A helical minibinder against an ArsR family regulator

The target was an ArsR family transcriptional regulator from a Candidatus Bathyarchaeota archaeon, or possibly one domain of it. Its site was a largely helical surface of nonpolar side chains bordered by charged and polar ones.

Target sequence: MEIEEVFSSKPRMKILRLVARLGALNVSDIARRIKLNYSTTNQHLKLLEAEGILQQRVYGRIRIYRFNDGAPKAIAVKNLIETWEQNK

Starting binder, 65 residues: MKEAEKVFKKFEKKYKKAKSKKEKSKIIHDTLIFAVDYIFKQKDEKKIQEINKAGVKYLKLMKNQ

Predicted starting complex, target first:
């Protein structure tokens, strides 16, 4: 809602919530769902990978991102999001 | 940890006073952004765990209202 100018970390949060909900997504799917171009989306994903939050898996030409479940930061972030979104 | 918990407590108080589902949803979104941004700044695994614990605690308190 308070979309692009209000929160500098908004695309990052959209990506994290999306991946937490769906498990793993390719770059094109993420870009489409968060309504950003491929290049900008890829930049955010590379930063999240560099921070150890997401990990990239490559199957031919398809790049899939998922949470890096071996990293303390990734576990903590995923846990916070799931605490709200996955409860009955 | 003291500073983060104060901020989480503020979000909970706002959530308790919120009058619409839209306002409540925004408060949760802001809580998650704060928690994630704070975790991103930490390098100490112990502090990451402490922030995670506090965030989970307050998110659950908000959910049970």
């Amino acid at each position: 809602m308070e979309i692009e100018e209000v929160f500098s970390s908004k695309p990052r949060m959209k990506i994290l919530r999306l991946v937490a909900r769906l498990g793993a997504l390719n770059v094109s799917d993420i870009a489409r769902r968060i309504k950003l171009n491929y290049s900008t989306t890829n930049q955010h994903l590379k930063l999240l990978e560099a921070e150890g939050i997401l990990q990239q898996r490559v199957y031919g030409r398809i790049r899939i991102y998922r949470f890096n479940d071996g990293a303390p930061k990734a576990i903590a972030v995923k846990n916070l999001i799931e605490t709200w979104e996955q409860n009955k | 940890m003291k500073e983060a918990e104060k901020v989480f407590k503020k979000f909970e108080k706002k959530y308790k006073k919120a009058k619409s589902k839209k306002e409540k949803s925004k408060i949760i979104h802001d809580t998650l952004i704060f928690a994630v941004d704070y975790i991103f700044k930490q390098k100490d695994e112990k502090k990451i765990q402490e922030i995670n614990k506090a965030g989970v605690k307050y998110l659950k308190l908000m959910k049970n209202q």

The binder's second helix laid L32, V36 and F40 against a surface that included target M13, L48, I53, V77 and L80, while its third helix ran along the target from P72 to N87. All structures and effects described here were computed, and none was measured in a laboratory. Each mutant was made from, and compared with, the parent sequence, meaning the best design up to that point.

The first mutant combined A35L and N52I, and the modelled interaction became much weaker. Binder A35 had grazed target L80, and N52 had rested on target A76 and N79. The mutant could not be placed reliably. Crowding at 35 or loss of the amide at 52 might have been responsible.

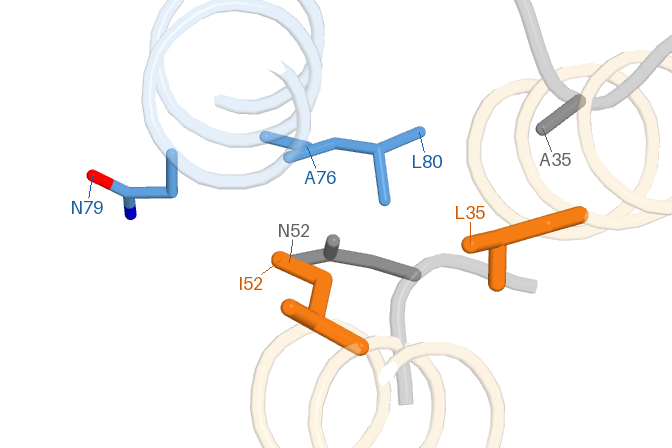
Binder N52I and A35L beside target A76, N79 and L80, with old side chains in gray, new ones in orange and target residues in blue. The close-ups each come from a single predicted structure, whose polar contacts are dashed; only those that persist from model to model count as bonds in the text.

Together, I39V, A54S and K63Q strengthened the modelled interaction, and all three were carried forward. The smaller V39 kept target K73 and A76 and added V77. Binder Q63 preserved the hydrogen bond to the target's T83 backbone and the contact with N87, but released W84. That tryptophan now met binder H29 and L32 and no longer Y15 and I28. Position 54 made no lasting contact in either form. No single replacement could be credited.

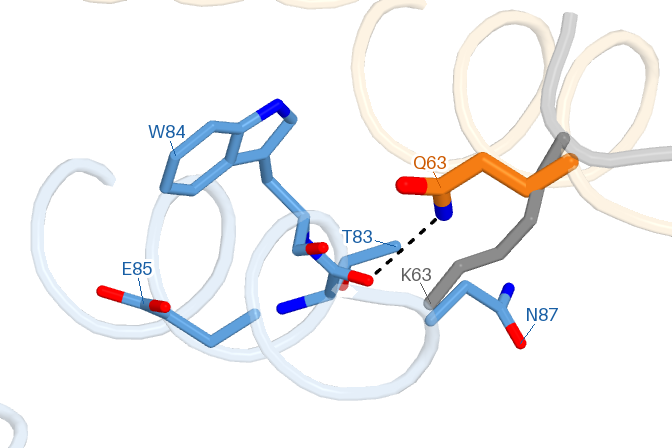
Binder K63Q with target T83, W84, E85 and N87.

With H29Y alone, the modelled interaction grew stronger. The histidine had lain against target W84, whereas the tyrosine reached both W84 and M13, suggesting that the larger ring covered these nonpolar side chains better. Y29 entered the parent sequence.

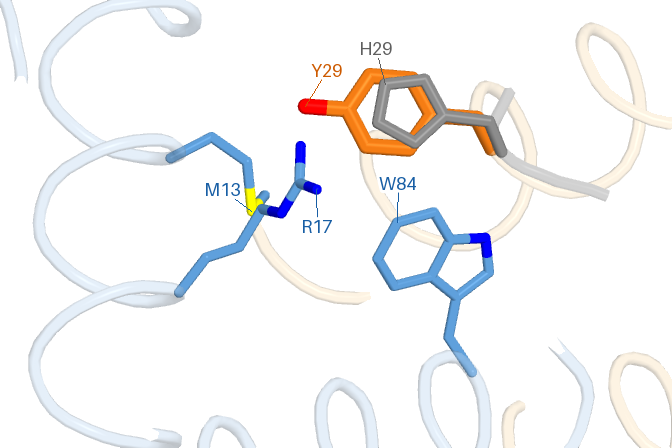
Binder H29Y with target M13, R17 and W84.

V36M left the modelled interaction essentially unchanged. Methionine retained the valine's contacts with target M13 and V77 and extended to F7, L80 and I81. Its neighbours made gains and losses, with binder Y29 leaving target M13 and F40 exchanging target R12 for I3 and E51. These shifts may have cancelled out, and valine stayed.

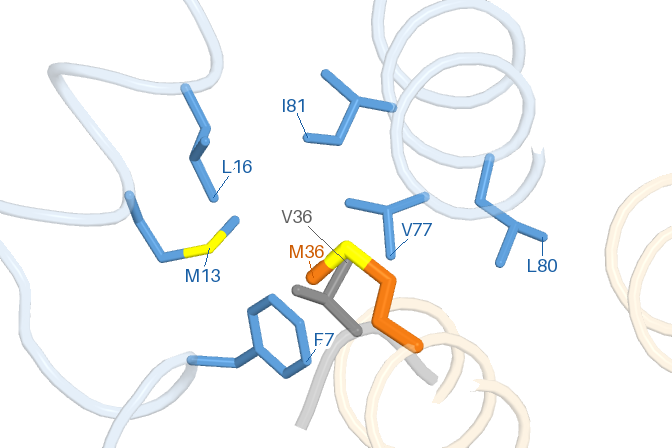
Binder V36M among target F7, M13, L16, V77, L80 and I81.

A mutant carrying I33W, L59I and Q63D had a far weaker modelled interaction. Binder I33 had only brushed target S9 and M13, L59 had leaned on target T83, and Q63 had hydrogen-bonded to that threonine's backbone. With no dependable structure, the added bulk, altered branching and new charge all remained possible causes.

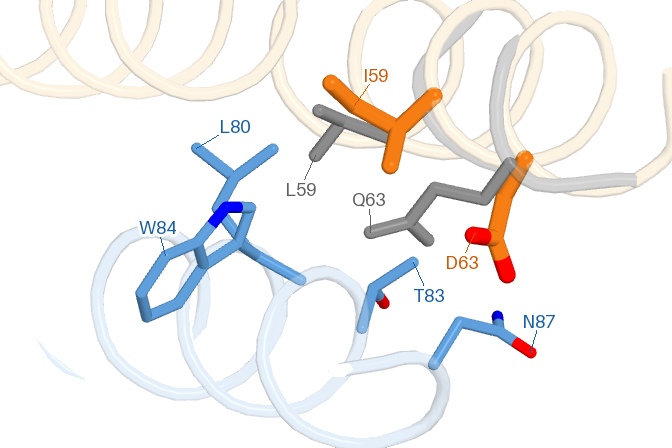
Binder Q63D and L59I, overlaid on the parent pose, near target L80, T83, W84 and N87.

D37N with E45A also weakened the modelled interaction greatly, leaving the binder's position uncertain. D37 had formed a salt bridge with target R12, and E45 had touched target P72. Neutral asparagine cannot form an ion pair, a plausible explanation, although the shortening at 45 could have contributed.

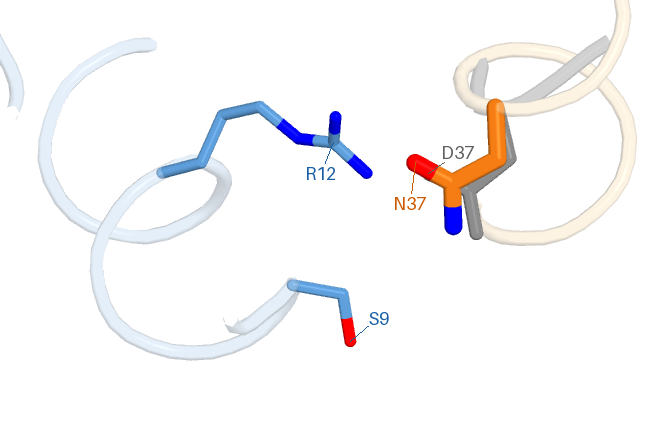
Binder D37N, overlaid on the parent pose, near target S9 and R12.

The single replacement K60E made the modelled interaction much weaker, and no convincing complex emerged. The lysine had lain against target T83, an uncharged residue, so that contact did not readily explain so large a loss. Reversing the charge may have disturbed longer-range electrostatics or the binder's own helix.

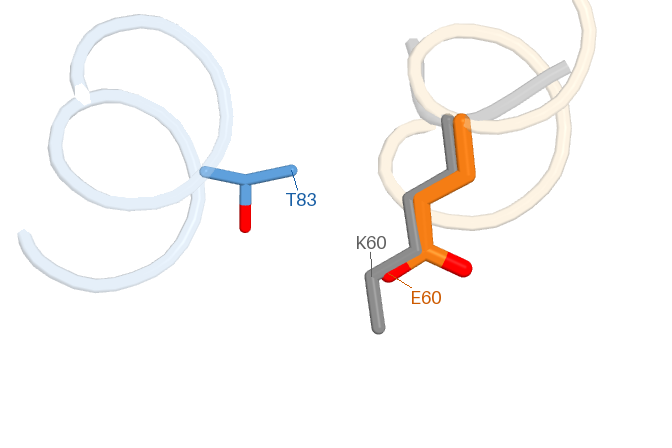
Binder K60E, overlaid on the parent pose, beside target T83.

After F40W and E45D, the modelled interaction was weaker. Binder F40 had sat among target R12, L48, I53 and V77. Tryptophan kept the backbone hydrogen bond to target K73 and reached I3, G52 and A74, but left R12 and L48. D45 still touched target P72, while binder N52 lost a hydrogen bond to target N79. The larger ring may have shifted the binder into a poorer fit despite its new contacts.

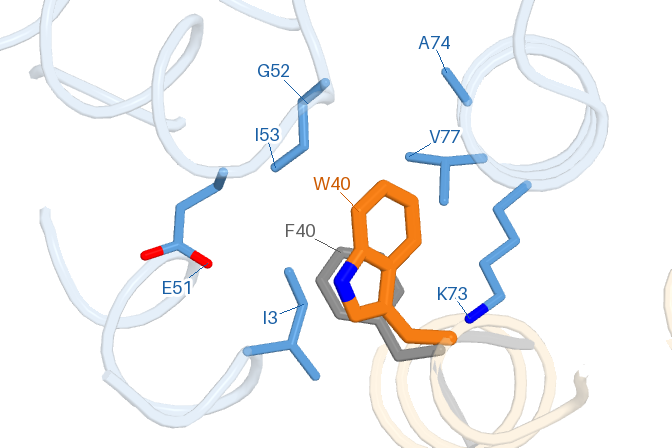
Binder F40W, with the parent overlaid on the new pose, among target I3, E51, G52, I53, K73, A74 and V77.

Combining S25F, L32W and E45F sharply weakened the modelled interaction. Binder S25 had made no persistent contact and E45 had met target P72, while L32 had nestled against target L80, I81 and W84. Tryptophan may have been too large for that space, but the mutant gave no reliable arrangement to inspect.

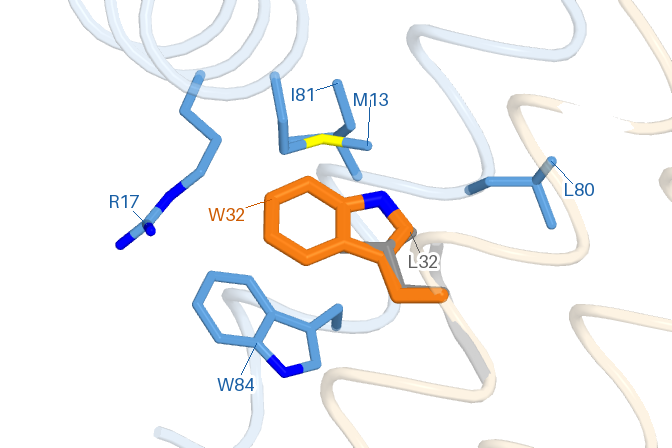
Binder L32W, overlaid on the parent pose, among target M13, R17, L80, I81 and W84.

D37T and F40P produced a much weaker modelled interaction, with no well-defined complex. The pair removed both the charge that had paired with target R12 and the ring that had covered target L48 and I53. Proline might also have distorted the end of the second helix.

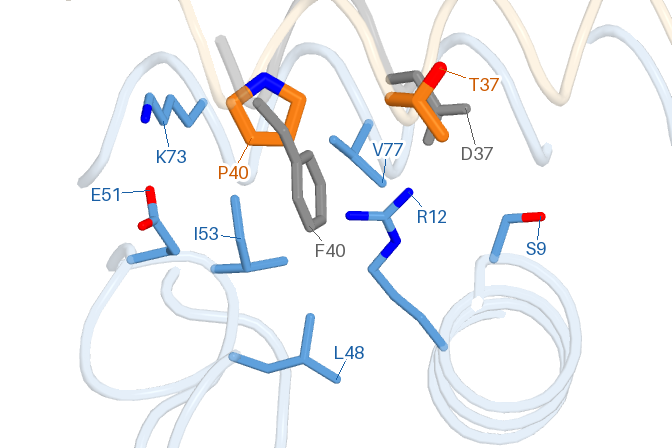
Binder F40P and D37T, overlaid on the parent pose, near target R12, L48, I53 and K73.

When F40M was paired with I48G, the modelled interaction became far weaker and the binder could not be positioned with confidence. Methionine replaced the flat ring beside target L48 and I53 with a flexible chain, and glycine removed the side chain that had rested on target P72 and K73. Either loss could have mattered, as could glycine's tendency to loosen helices.

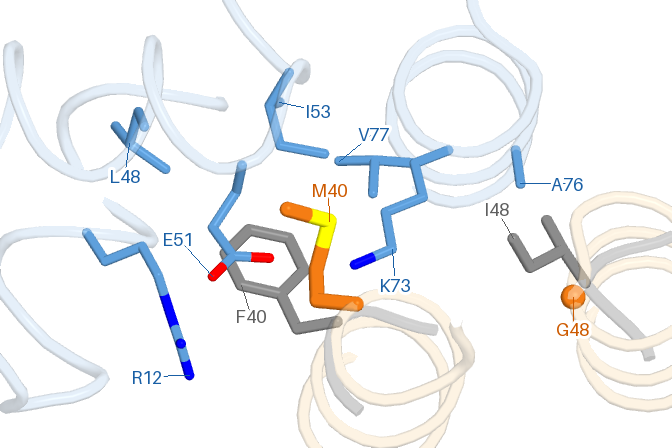
Binder F40M and I48G, overlaid on the parent pose, near target L48, I53, K73 and A76.

F40E by itself weakened the modelled interaction severely. No trustworthy pose was obtained, but in the parent's arrangement a carboxylate would have faced target L48, I53 and V77. The nearby positive charge of target R12 apparently could not make up for the lost nonpolar packing.

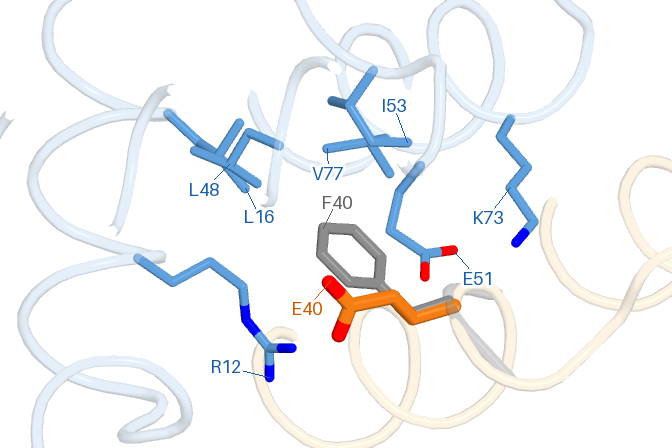
Binder F40E, overlaid on the parent pose, among target R12, L48, E51, I53 and V77.

The mutant with Y29F and A35I showed a much weaker modelled interaction and no clear binding geometry. Binder Y29 had covered target M13 and W84, and A35 had met target L80. Both mutants that enlarged position 35 fared badly, hinting at limited room, but neither isolated that change, and here the lost tyrosine hydroxyl might have counted.

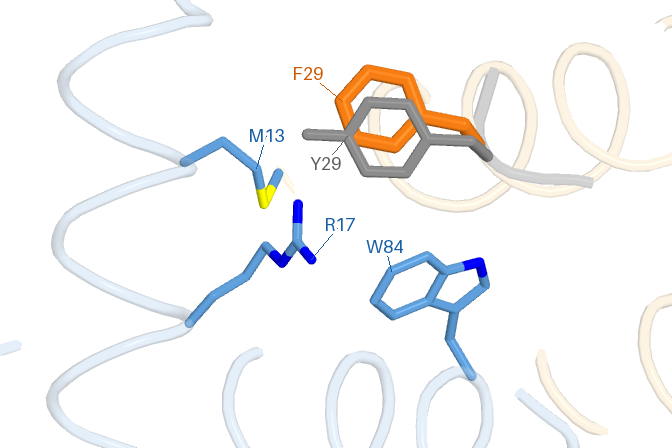
Binder Y29F, overlaid on the parent pose, near target M13, R17 and W84.

Y15H and I33T made the modelled interaction stronger, and both joined the parent sequence. Where I33 had only skimmed target S9 and M13, threonine settled against M13. Binder Y29 gained packing and a hydrogen bond with target R17, while F40 lost target V77. The smaller residue at 33 may have let the helix sit better. Position 15 had no steady contact before or after, though an indirect effect remained possible.

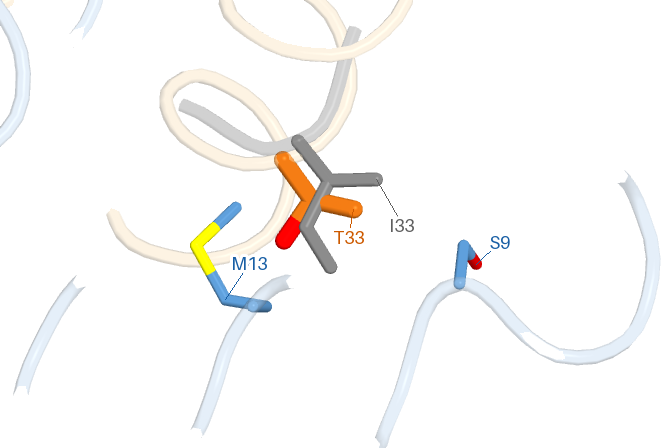
Binder I33T beside target S9 and M13.

With Y29E and Q63M, the modelled interaction weakened. Binder E29 still touched target W84 but lost R17, despite their opposite charges. M63 lay against target W84, N87 and K88 without the glutamine's hydrogen bond to the T83 backbone. The extra packing seemed insufficient to offset the losses at one or both positions.

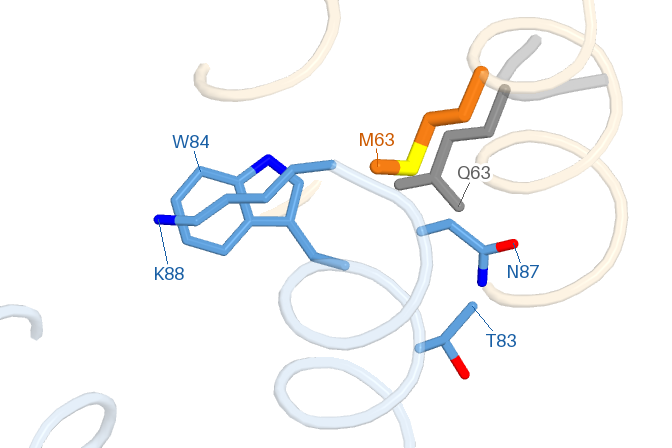
Binder Q63M with target T83, W84, N87 and K88.

F40A left the modelled interaction far weaker and the binder's placement unresolved. A methyl group could hardly span target R12, L48 and I53 as the ring had. Since alanine could in principle still make the backbone hydrogen bond to target K73, the result pointed to the side chain itself.

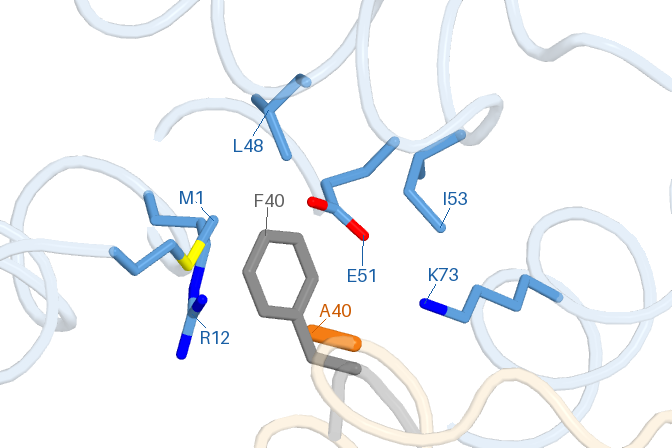
Binder F40A, overlaid on the parent pose, near target R12, L48, E51, I53 and K73.

The best design overall carried Y15H, H29Y, I33T, I39V, A54S and K63Q. Its interface was predicted with confidence, and its modelled interaction was far stronger than that of the starting binder.

Final sequence: MKEAEKVFKKFEKKHKKAKSKKEKSKIIYDTLTFAVDYVFKQKDEKKIQEINKSGVKYLKLMQNQ

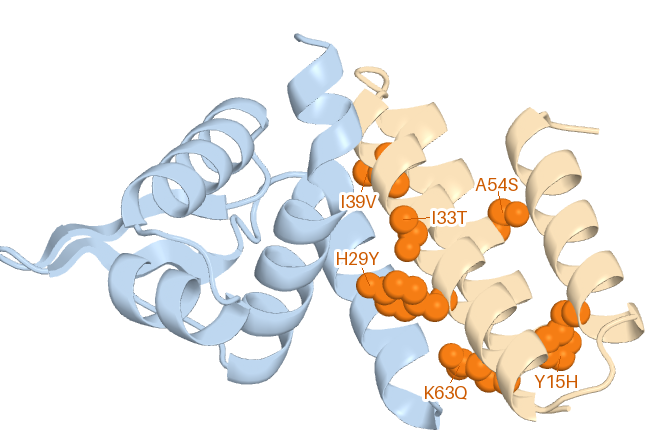
The whole final complex, with the target in pale blue, the binder in pale orange and side chains that differ from the start as orange spheres.

For this target, the predictions favored a second helix with modest nonpolar side chains at 32, 35, 36 and 39, facing target M13, A76, V77, L80, I81 and W84. Aromatic residues flanked that strip and had the clearest support from single replacements: tyrosine at 29 against target R17 and W84, and phenylalanine at 40 against target R12, L48 and I53. Lysine at 60 was also strongly preferred to glutamate. Evidence from combined replacements supported a small threonine at 33, aspartate at 37 for target R12, isoleucine at 48 for target P72 and K73, and amides at 52 and 63 for target N79 and the T83 backbone.

The predictions disfavored removing the ring at 40 or putting a negative charge at 40 or 60. Less certainly, they argued against added bulk at 32, 33, 35 or 40 and against giving up the salt bridge or hydrogen bonds. Reaching more of the target, as methionine did at 36, was not in itself enough to strengthen the modelled interaction.